Side-chain changes in a minibinder directed at SoxR

The starting design is a 78-residue minibinder in which two helices, joined by a long acidic loop, lie against the bacterial redox-sensitive transcriptional activator SoxR, a member of the MerR family. All structures and effects on binding described here come from computational prediction, not from experiment.

Target sequence: MPAHELTIGQVASRTGLSVSAIRYYEKEGLVFAHRNAGGQRRFPRSALRRLSFVIAAQKFGFTIARIRDVLSELPEDEAPSAKAWHAVALEFRADLDRKIAALEALRDNLEGCIGCGCLSMKNCKIYNRDDEAAREGPGPRVLRGI

Starting design: GPLTKDEALELKLEAELRELDAFFDSIPPSPNDDEDDDDGLTEAQRARRAANFAELERMAVDQFIEFGALGEAYDANQ

Backbone model:
Amino acid sequence: MPAHELTIGQVASRTGLSVSAIRYYEKEGLVFAHRNAGGQRRFPRSALRRLSFVIAAQKFGFTIARIRDVLSELPEDEAPSAKAWHAVALEFRADLDRKIAALEALRDNLEGCIGCGCLSMKNCKIYNRDDEAAREGPGPRVLRGI
Amino acid sequence: GPLTKDEALELKLEAELRELDAFFDSIPPSPNDDEDDDDGLTEAQRARRAANFAELERMAVDQFIEFGALGEAYDANQ
Repeated sequence: MPAHELTIGQVASRTGLSVSAIRYYEKEGLVFAHRNAGGQRRFPRSALRRLSFVIAAQKFGFTIARIRDVLSELPEDEAPSAKAWHAVALEFRADLDRKIAALEALRDNLEGCIGCGCLSMKNCKIYNRDDEAAREGPGPRVLRGI
Repeated sequence: GPLTKDEALELKLEAELRELDAFFDSIPPSPNDDEDDDDGLTEAQRARRAANFAELERMAVDQFIEFGALGEAYDANQ
């Protein structure tokens, strides 16, 4: 076999991905193979690094379509440089920052919609009406172990 | 000469990517896999693939997080 080319089974073994997942990623344009004379898939070694970033990005909740768009700036047939991968990571980080900001805004609006927050929370059965009684120890006794 | 901050960050990223390559190289070659499918695996082969995936996922997630930390250092250097 030519140096640095992998069969689909070798990719599956090294990544732990199923063969069906690798075929799906190829179909979706996340990893690229060529066909040899026998019609069999052959993957460049750089596919292993690509799949590593796909796995991580999916773990953080990115869609396949978004991952494909970000990775489309990388060469299909060459190992990307560390600088190229850093640029990809910056794009994903910017997406994460936007998601975090959106979730924080939602959380803050929900807290405001709960109404007069301190009184509403103080009417909760977890705390008495005036929990400011001086304590020799920390916090309400019912919550100390939590 | 002494490395710039950008050069040092790129060298650290390259070292992280080489560790990932070393992980892949540590996995023994499989026998003929061109006709391999997911239904033909023994329990031992499934266990090895699950272990390989778990280790890869941990490494890839850690590197993804570190890329964010390197990005902050890089941006602060602008």

Binder helix 1 rests L13 and L17 near target A82, W85 and H86, sets F24 against target R14 and L48, and pairs D21 and D25 with target arginines. The loop reaches target S18, V19 and S20 through D38. Helix 2 runs across target I55, A56, F60 and F92, and near its end E72 forms a salt bridge with target R93. Each variant is made from, and compared with, the best design so far. Residues belong to the binder unless marked as the target's.

1. D36F in the loop and Y74H in helix 2 have a neutral predicted effect. D36 only grazes target V19 and R23, and the phenylalanine likewise just brushes target V19. Neither residue at position 74 keeps a contact. Both sites appear too peripheral for these changes to matter, and the starting design is retained.

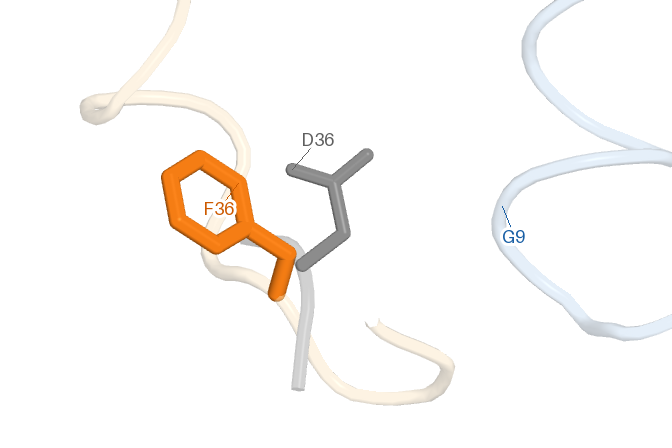
D36F near target G9, with the old side chain in gray, the new one in orange and the target residue in blue. Dashes in these pictures mark polar contacts in a single prediction; only those that persist from model to model count as bonds in the text.

2. For L17Q in helix 1 with I27W in the loop, the predicted effect is negative. L17 lies against target R49, A82 and W85, whereas glutamine only hydrogen-bonds to target R49. Position 27 moves from target R14 to target S13, where tryptophan adds hydrogen bonds, and the salt bridge of D21 shifts from target R49 to target R45. The new polar contacts may not repay the lost nonpolar packing, though either change could be responsible.

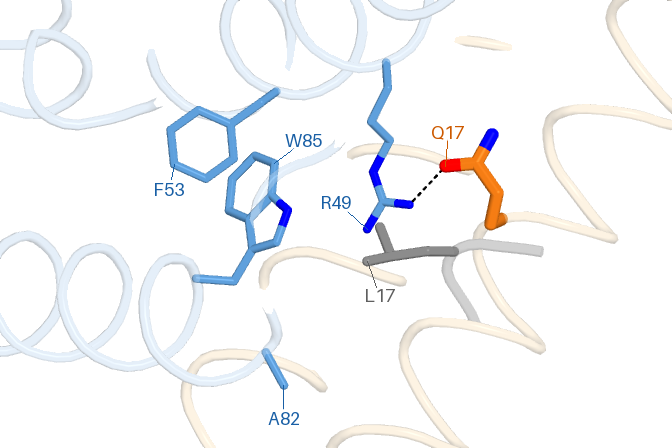
L17Q with target R49, F53, A82 and W85.

3. F24A in helix 1 and D38Y in the loop give a strongly negative predicted effect. Alanine scarcely reaches target R14 and L48, which the phenyl ring covered. Tyrosine still meets target S18 but loses the hydrogen bonds that D38 makes to target S20 and the backbone of target V19 and S20. A small carboxylate suits such a site at the start of a helix, so each change plausibly removes an anchor.

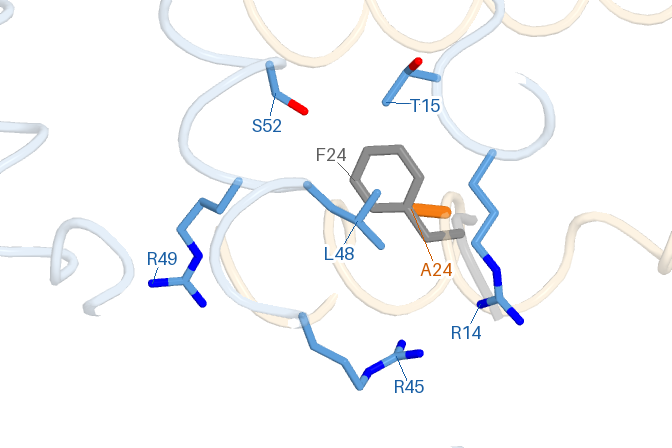
F24A with target R14, T15, R45, L48, R49 and S52.

4. With L17F in helix 1 and L56R in helix 2, the predicted effect is strongly negative. Beforehand, L17 fits against target R49, A82 and W85, and L56 against target T15 and I55. The variant cannot be placed reliably, so its contacts are unknown. A rigid ring may crowd the first site, and a charge may be costly at the largely nonpolar second.

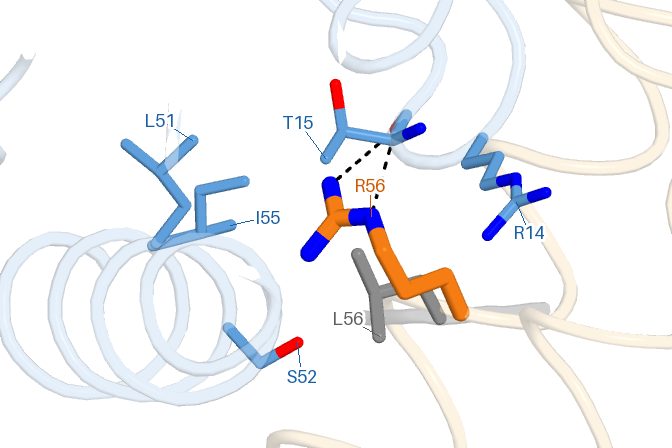
L56R with target R14, T15, L51, S52 and I55.

5. The neighbouring helix 1 changes L13K and E14W have a negative predicted effect. Lysine keeps the leucine's contact with target H86 but not with target A82, and tryptophan only skims target A82, where E14 had rested. F67 also trades target A89 for target W85. Looser packing around this target helix is a likely explanation.

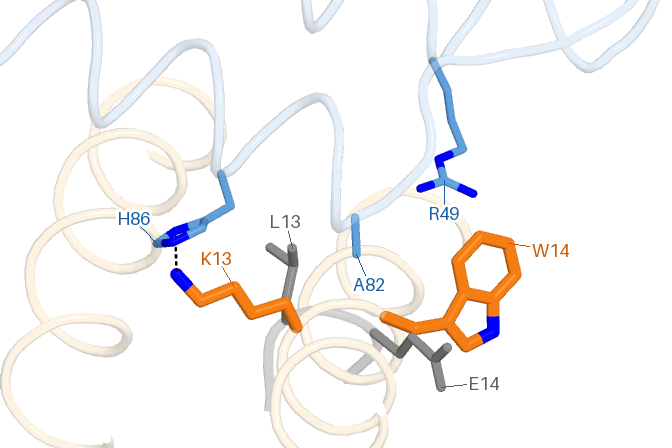
L13K and E14W with target R49, A82 and H86.

6. Combining F24W in helix 1 with G71A in helix 2 yields a negative predicted effect. The larger ring keeps target L48 but exchanges target R14 for target R49. Alanine settles against target H86 and L90, which glycine hardly reached, while the backbone of G68 loses its hydrogen bond to target R93. Added bulk at either site may displace the helices slightly.

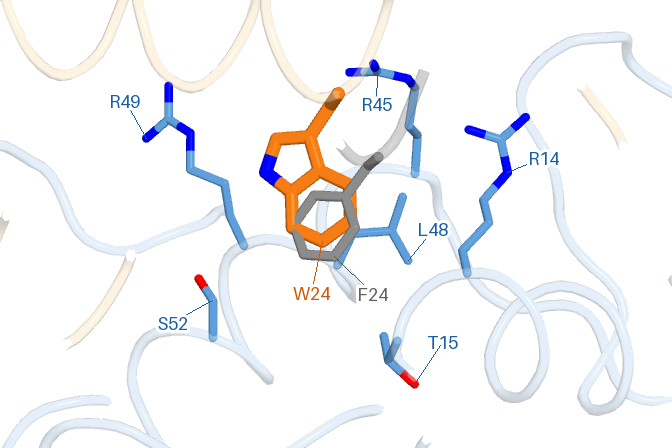
F24W with target R14, T15, R45, L48, R49 and S52.

7. The predicted effect of D34L in the loop with F64A in helix 2 is strongly negative. D34 makes only glancing contact with target T7, but F64 sits in a hydrophobic pocket lined by target A56, A57, F60 and F92. No dependable arrangement emerges for the variant. Emptying that pocket is the more probable cause, although the changes are not tested separately.

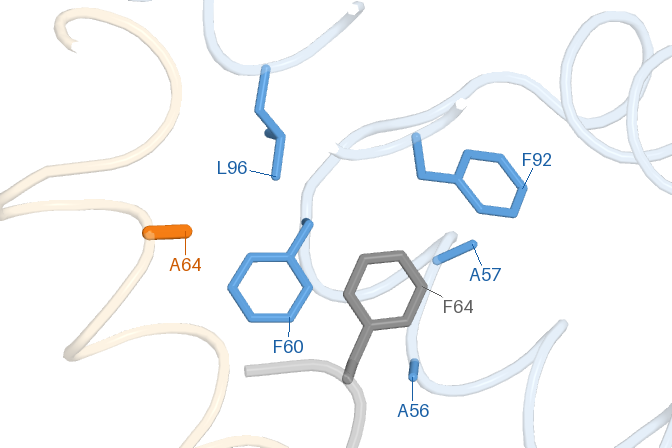
F64A, overlaid on the earlier design's pose, with target A56, A57, F60, F92 and L96.

8. F23N in helix 1 and E72S in helix 2 produce a strongly negative predicted effect. F23 lies at the fringe of target R14, while E72 forms a salt bridge with target R93 that a short, neutral serine cannot reproduce. The variant's placement is uncertain. Loss of the charge pair may contribute, as may the weak helix-forming tendency of asparagine.

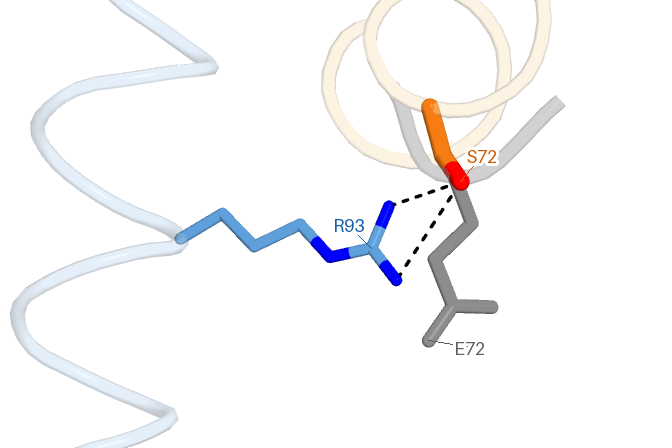
E72S with target R93.

9. For V61Q and G68Q, both in helix 2, the predicted effect is strongly negative. V61 lies against target K59 and F60, and G68 comes close enough for its backbone to hydrogen-bond to target R93. The variant has no well-defined position on the target. These closely approaching sites may lack room for long polar side chains.

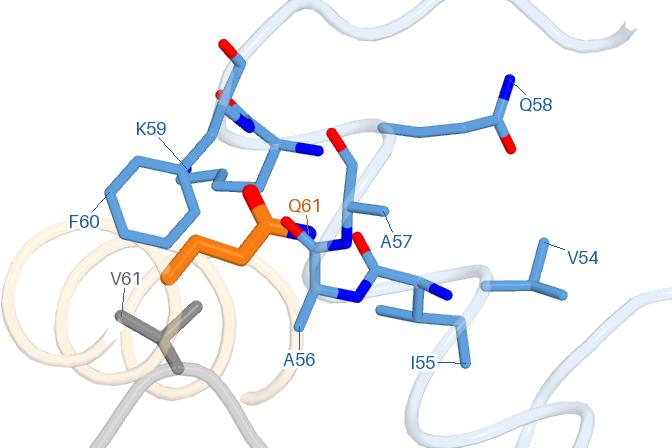
V61Q, overlaid on the earlier design's pose, with target I55, A56, K59, F60 and their neighbours.

10. N32D in the loop and A51R in helix 2 have a positive predicted effect. N32 had no lasting contact, and D32 only brushes target G9 and S13; position 51 stays unengaged. Nearby, however, D33 gains a hydrogen bond to target S13 and the backbone of D36 gains another to target R23. The benefit may be indirect, through a better-seated loop. Both changes are carried forward.

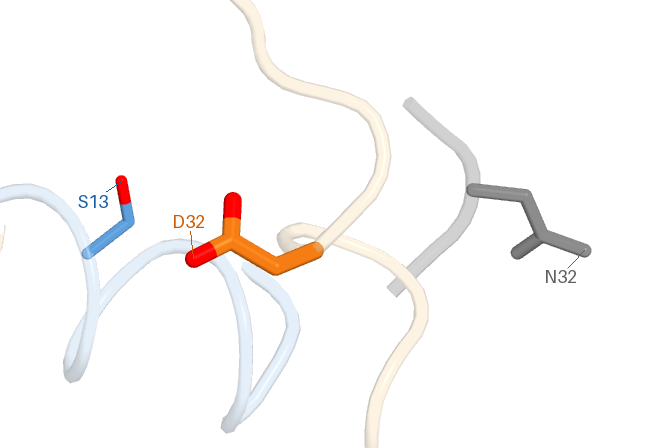
N32D with target S13, the old binder overlaid on the new pose.

11. With D37L in the loop and F64Y in helix 2, the predicted effect is strongly negative. D37 is marginal to target V19, whereas F64 is surrounded by target F53, A56, A57, F60 and F92. The variant cannot be positioned with confidence. Burying a hydroxyl without a partner could explain this and would fit variant 7 in suggesting a pocket matched to phenylalanine, but both variants also replace a loop aspartate with leucine.

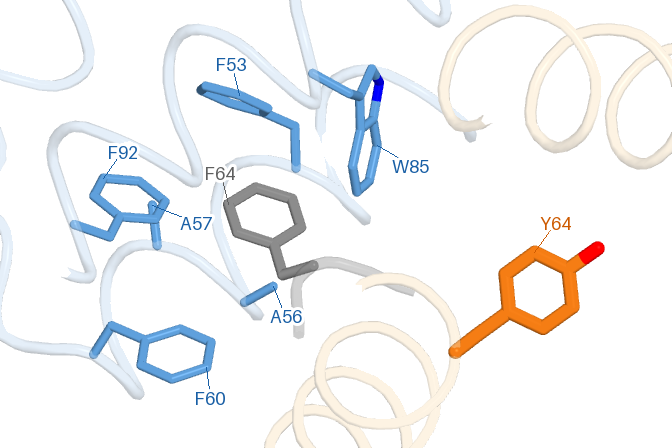
F64Y, overlaid on the earlier design's pose, with target F53, A56, A57, F60, W85 and F92.

12. E16F in helix 1 and E35K in the loop give a positive predicted effect. Position 16 has no persistent contact before or after. E35 lightly touched target I8, G9 and V19, and K35 now forms a main-chain hydrogen bond with target G9. D33 gains a similar bond with target Q10 and a salt bridge with target R14, although I65 leaves target F60. A lysine may ease repulsion within the acidic loop and let it settle. Both changes are kept.

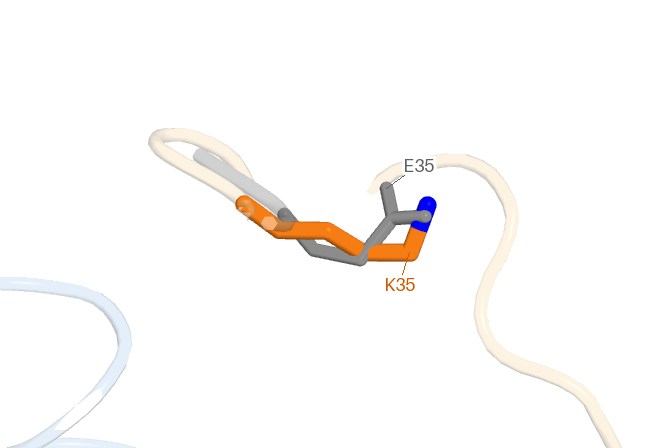
E35K, with no target residue near enough to be drawn.

13. The predicted effect of E10G in helix 1 with I27M in the loop is neutral. Glycine gives up the contact of E10 with target A82, while methionine lies against target R14 as isoleucine did. K35 loses its bond to target G9, but D6 gains polar contacts with target H86 and R93. Gains and losses seem to balance, and the best design so far is unchanged.

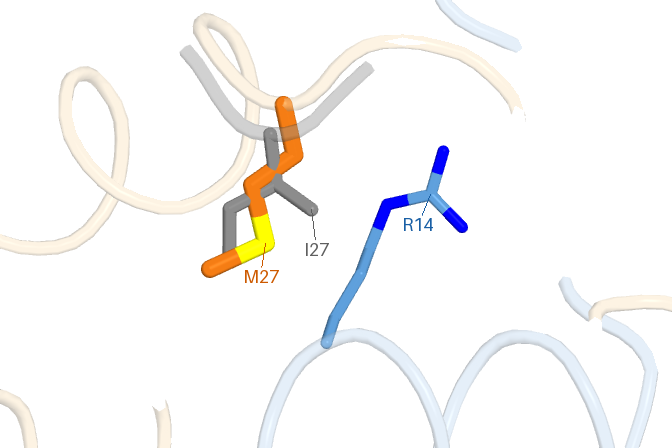
I27M with target R14.

14. For Q63F and F67Y, a turn apart in helix 2, the predicted effect is positive. Q63 had no stable contact, and the phenylalanine reaches target A89. F67 by now only grazes target H86 and A89, whereas tyrosine lies against target A89, L90 and R93. Fuller coverage of this target helix probably outweighs the lost salt bridge between D33 and target R14. Both changes join the best design so far.

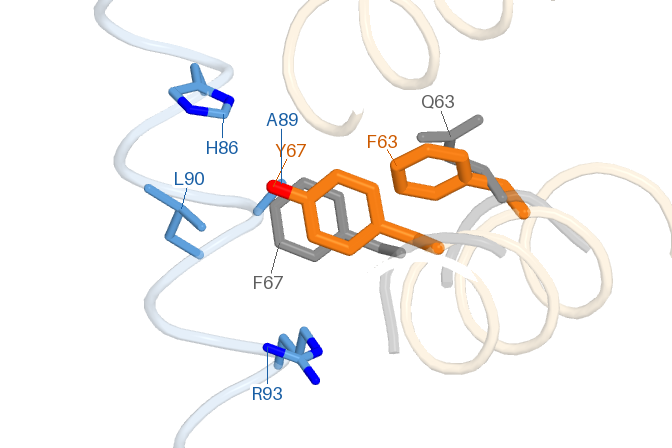
Q63F and F67Y with target H86, A89, L90 and R93.

15. L17Y and L20Y in helix 1 have a strongly negative predicted effect. Y17 keeps target R49 but loses target W85, and Y20 adds target R49 to the leucine's contact with target S52. Elsewhere, F24, V61 and Y67 part from target T15, A56 and L90, respectively. The rings may wedge the binder away, consistent with the negative results of the other variants that replace L17.

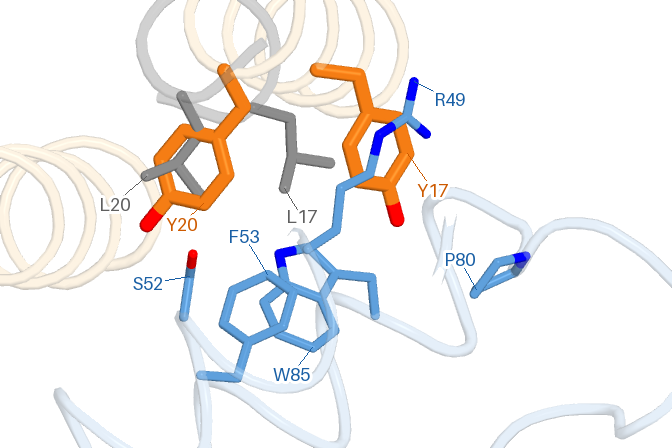
L17Y and L20Y with target R49, S52, F53, P80 and W85.

16. With E10I and L13W in helix 1, the predicted effect is neutral. Isoleucine keeps target H86 and adds target A82 and K83; tryptophan keeps target W85 and H86 and adds target A82 and A89. Meanwhile D33 loses its main-chain bond to target Q10 and Y67 leaves target L90, which may offset the wider packing. Neither change is adopted.

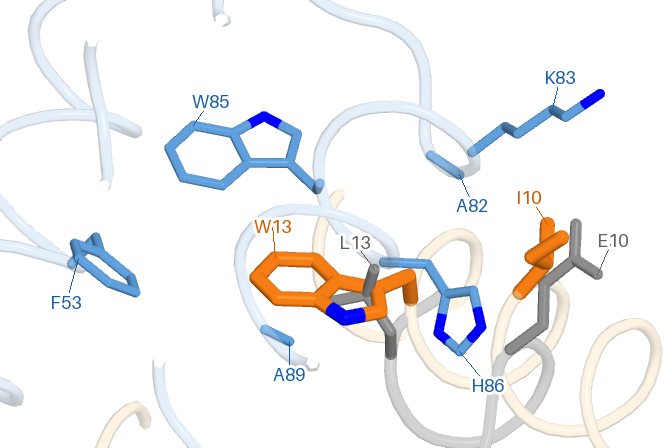
E10I and L13W with target F53, A82, K83, W85, H86 and A89.

17. R49M and A60G in helix 2 yield a strongly negative predicted effect. Binder R49 rests on target A12 and S13, and A60 is just within reach of target S52 and A56. The variant has no reliable placement, and these modest contacts do not explain so large a loss. Glycine may destabilize the helix, or the arginine may help organize the acidic loop.

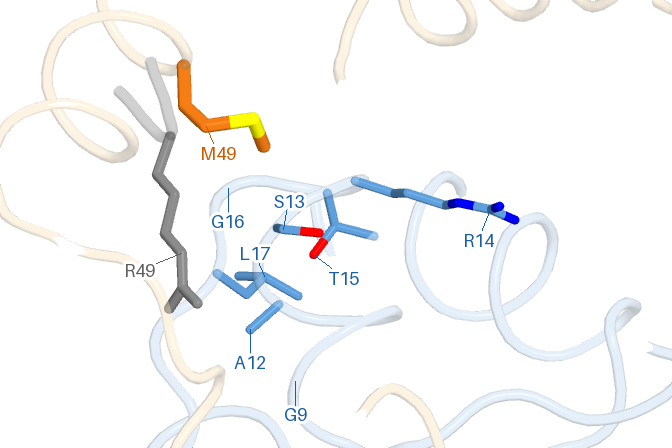
R49M, overlaid on the earlier design's pose, with target G9, A12, S13, R14 and their neighbours.

The best design overall is variant 14, which carries E16F, N32D, E35K, A51R, Q63F and F67Y. Relative to the start, the combined predicted effect is strongly positive, and the interface is modelled with confidence. In this model F16 also meets target F53, and the salt bridge to target R93 comes from D75.

Final design: GPLTKDEALELKLEAFLRELDAFFDSIPPSPDDDKDDDDGLTEAQRARRARNFAELERMAVDFFIEYGALGEAYDANQ

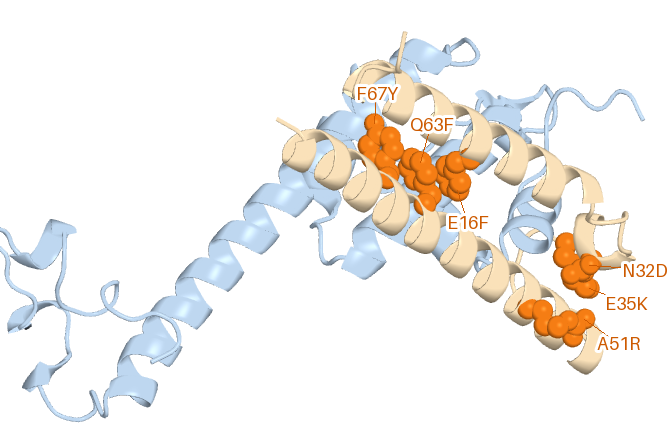
The whole final complex, with the target in pale blue, the binder in pale orange and side chains that differ from the start as orange spheres.

Because the changes come in pairs, preferences at single positions remain inferences. The predictions favor a closely fitted nonpolar core: F64 in the pocket of target F53, A56, F60 and F92, L17 against target R49 and W85, and F24 against target R14 and L48, supported by aliphatic residues at 20, 56 and 61 and a hydrophobic residue at 13. They also favor aromatic rings at 63 and 67 over target A89. Around this core, the favored designs present acidic side chains to target R45, R49 and R93, and a loop that hydrogen-bonds through D33, D38 and its own backbone.

The predictions disfavor shrinking or enlarging the side chains at 24 and 64, placing rings at 17, and introducing polar or charged groups into the core. They also suggest keeping binder R49, A60, G68 and E72. Position 10 tolerates very different residues, and added contacts there and at 13 bring no net predicted gain.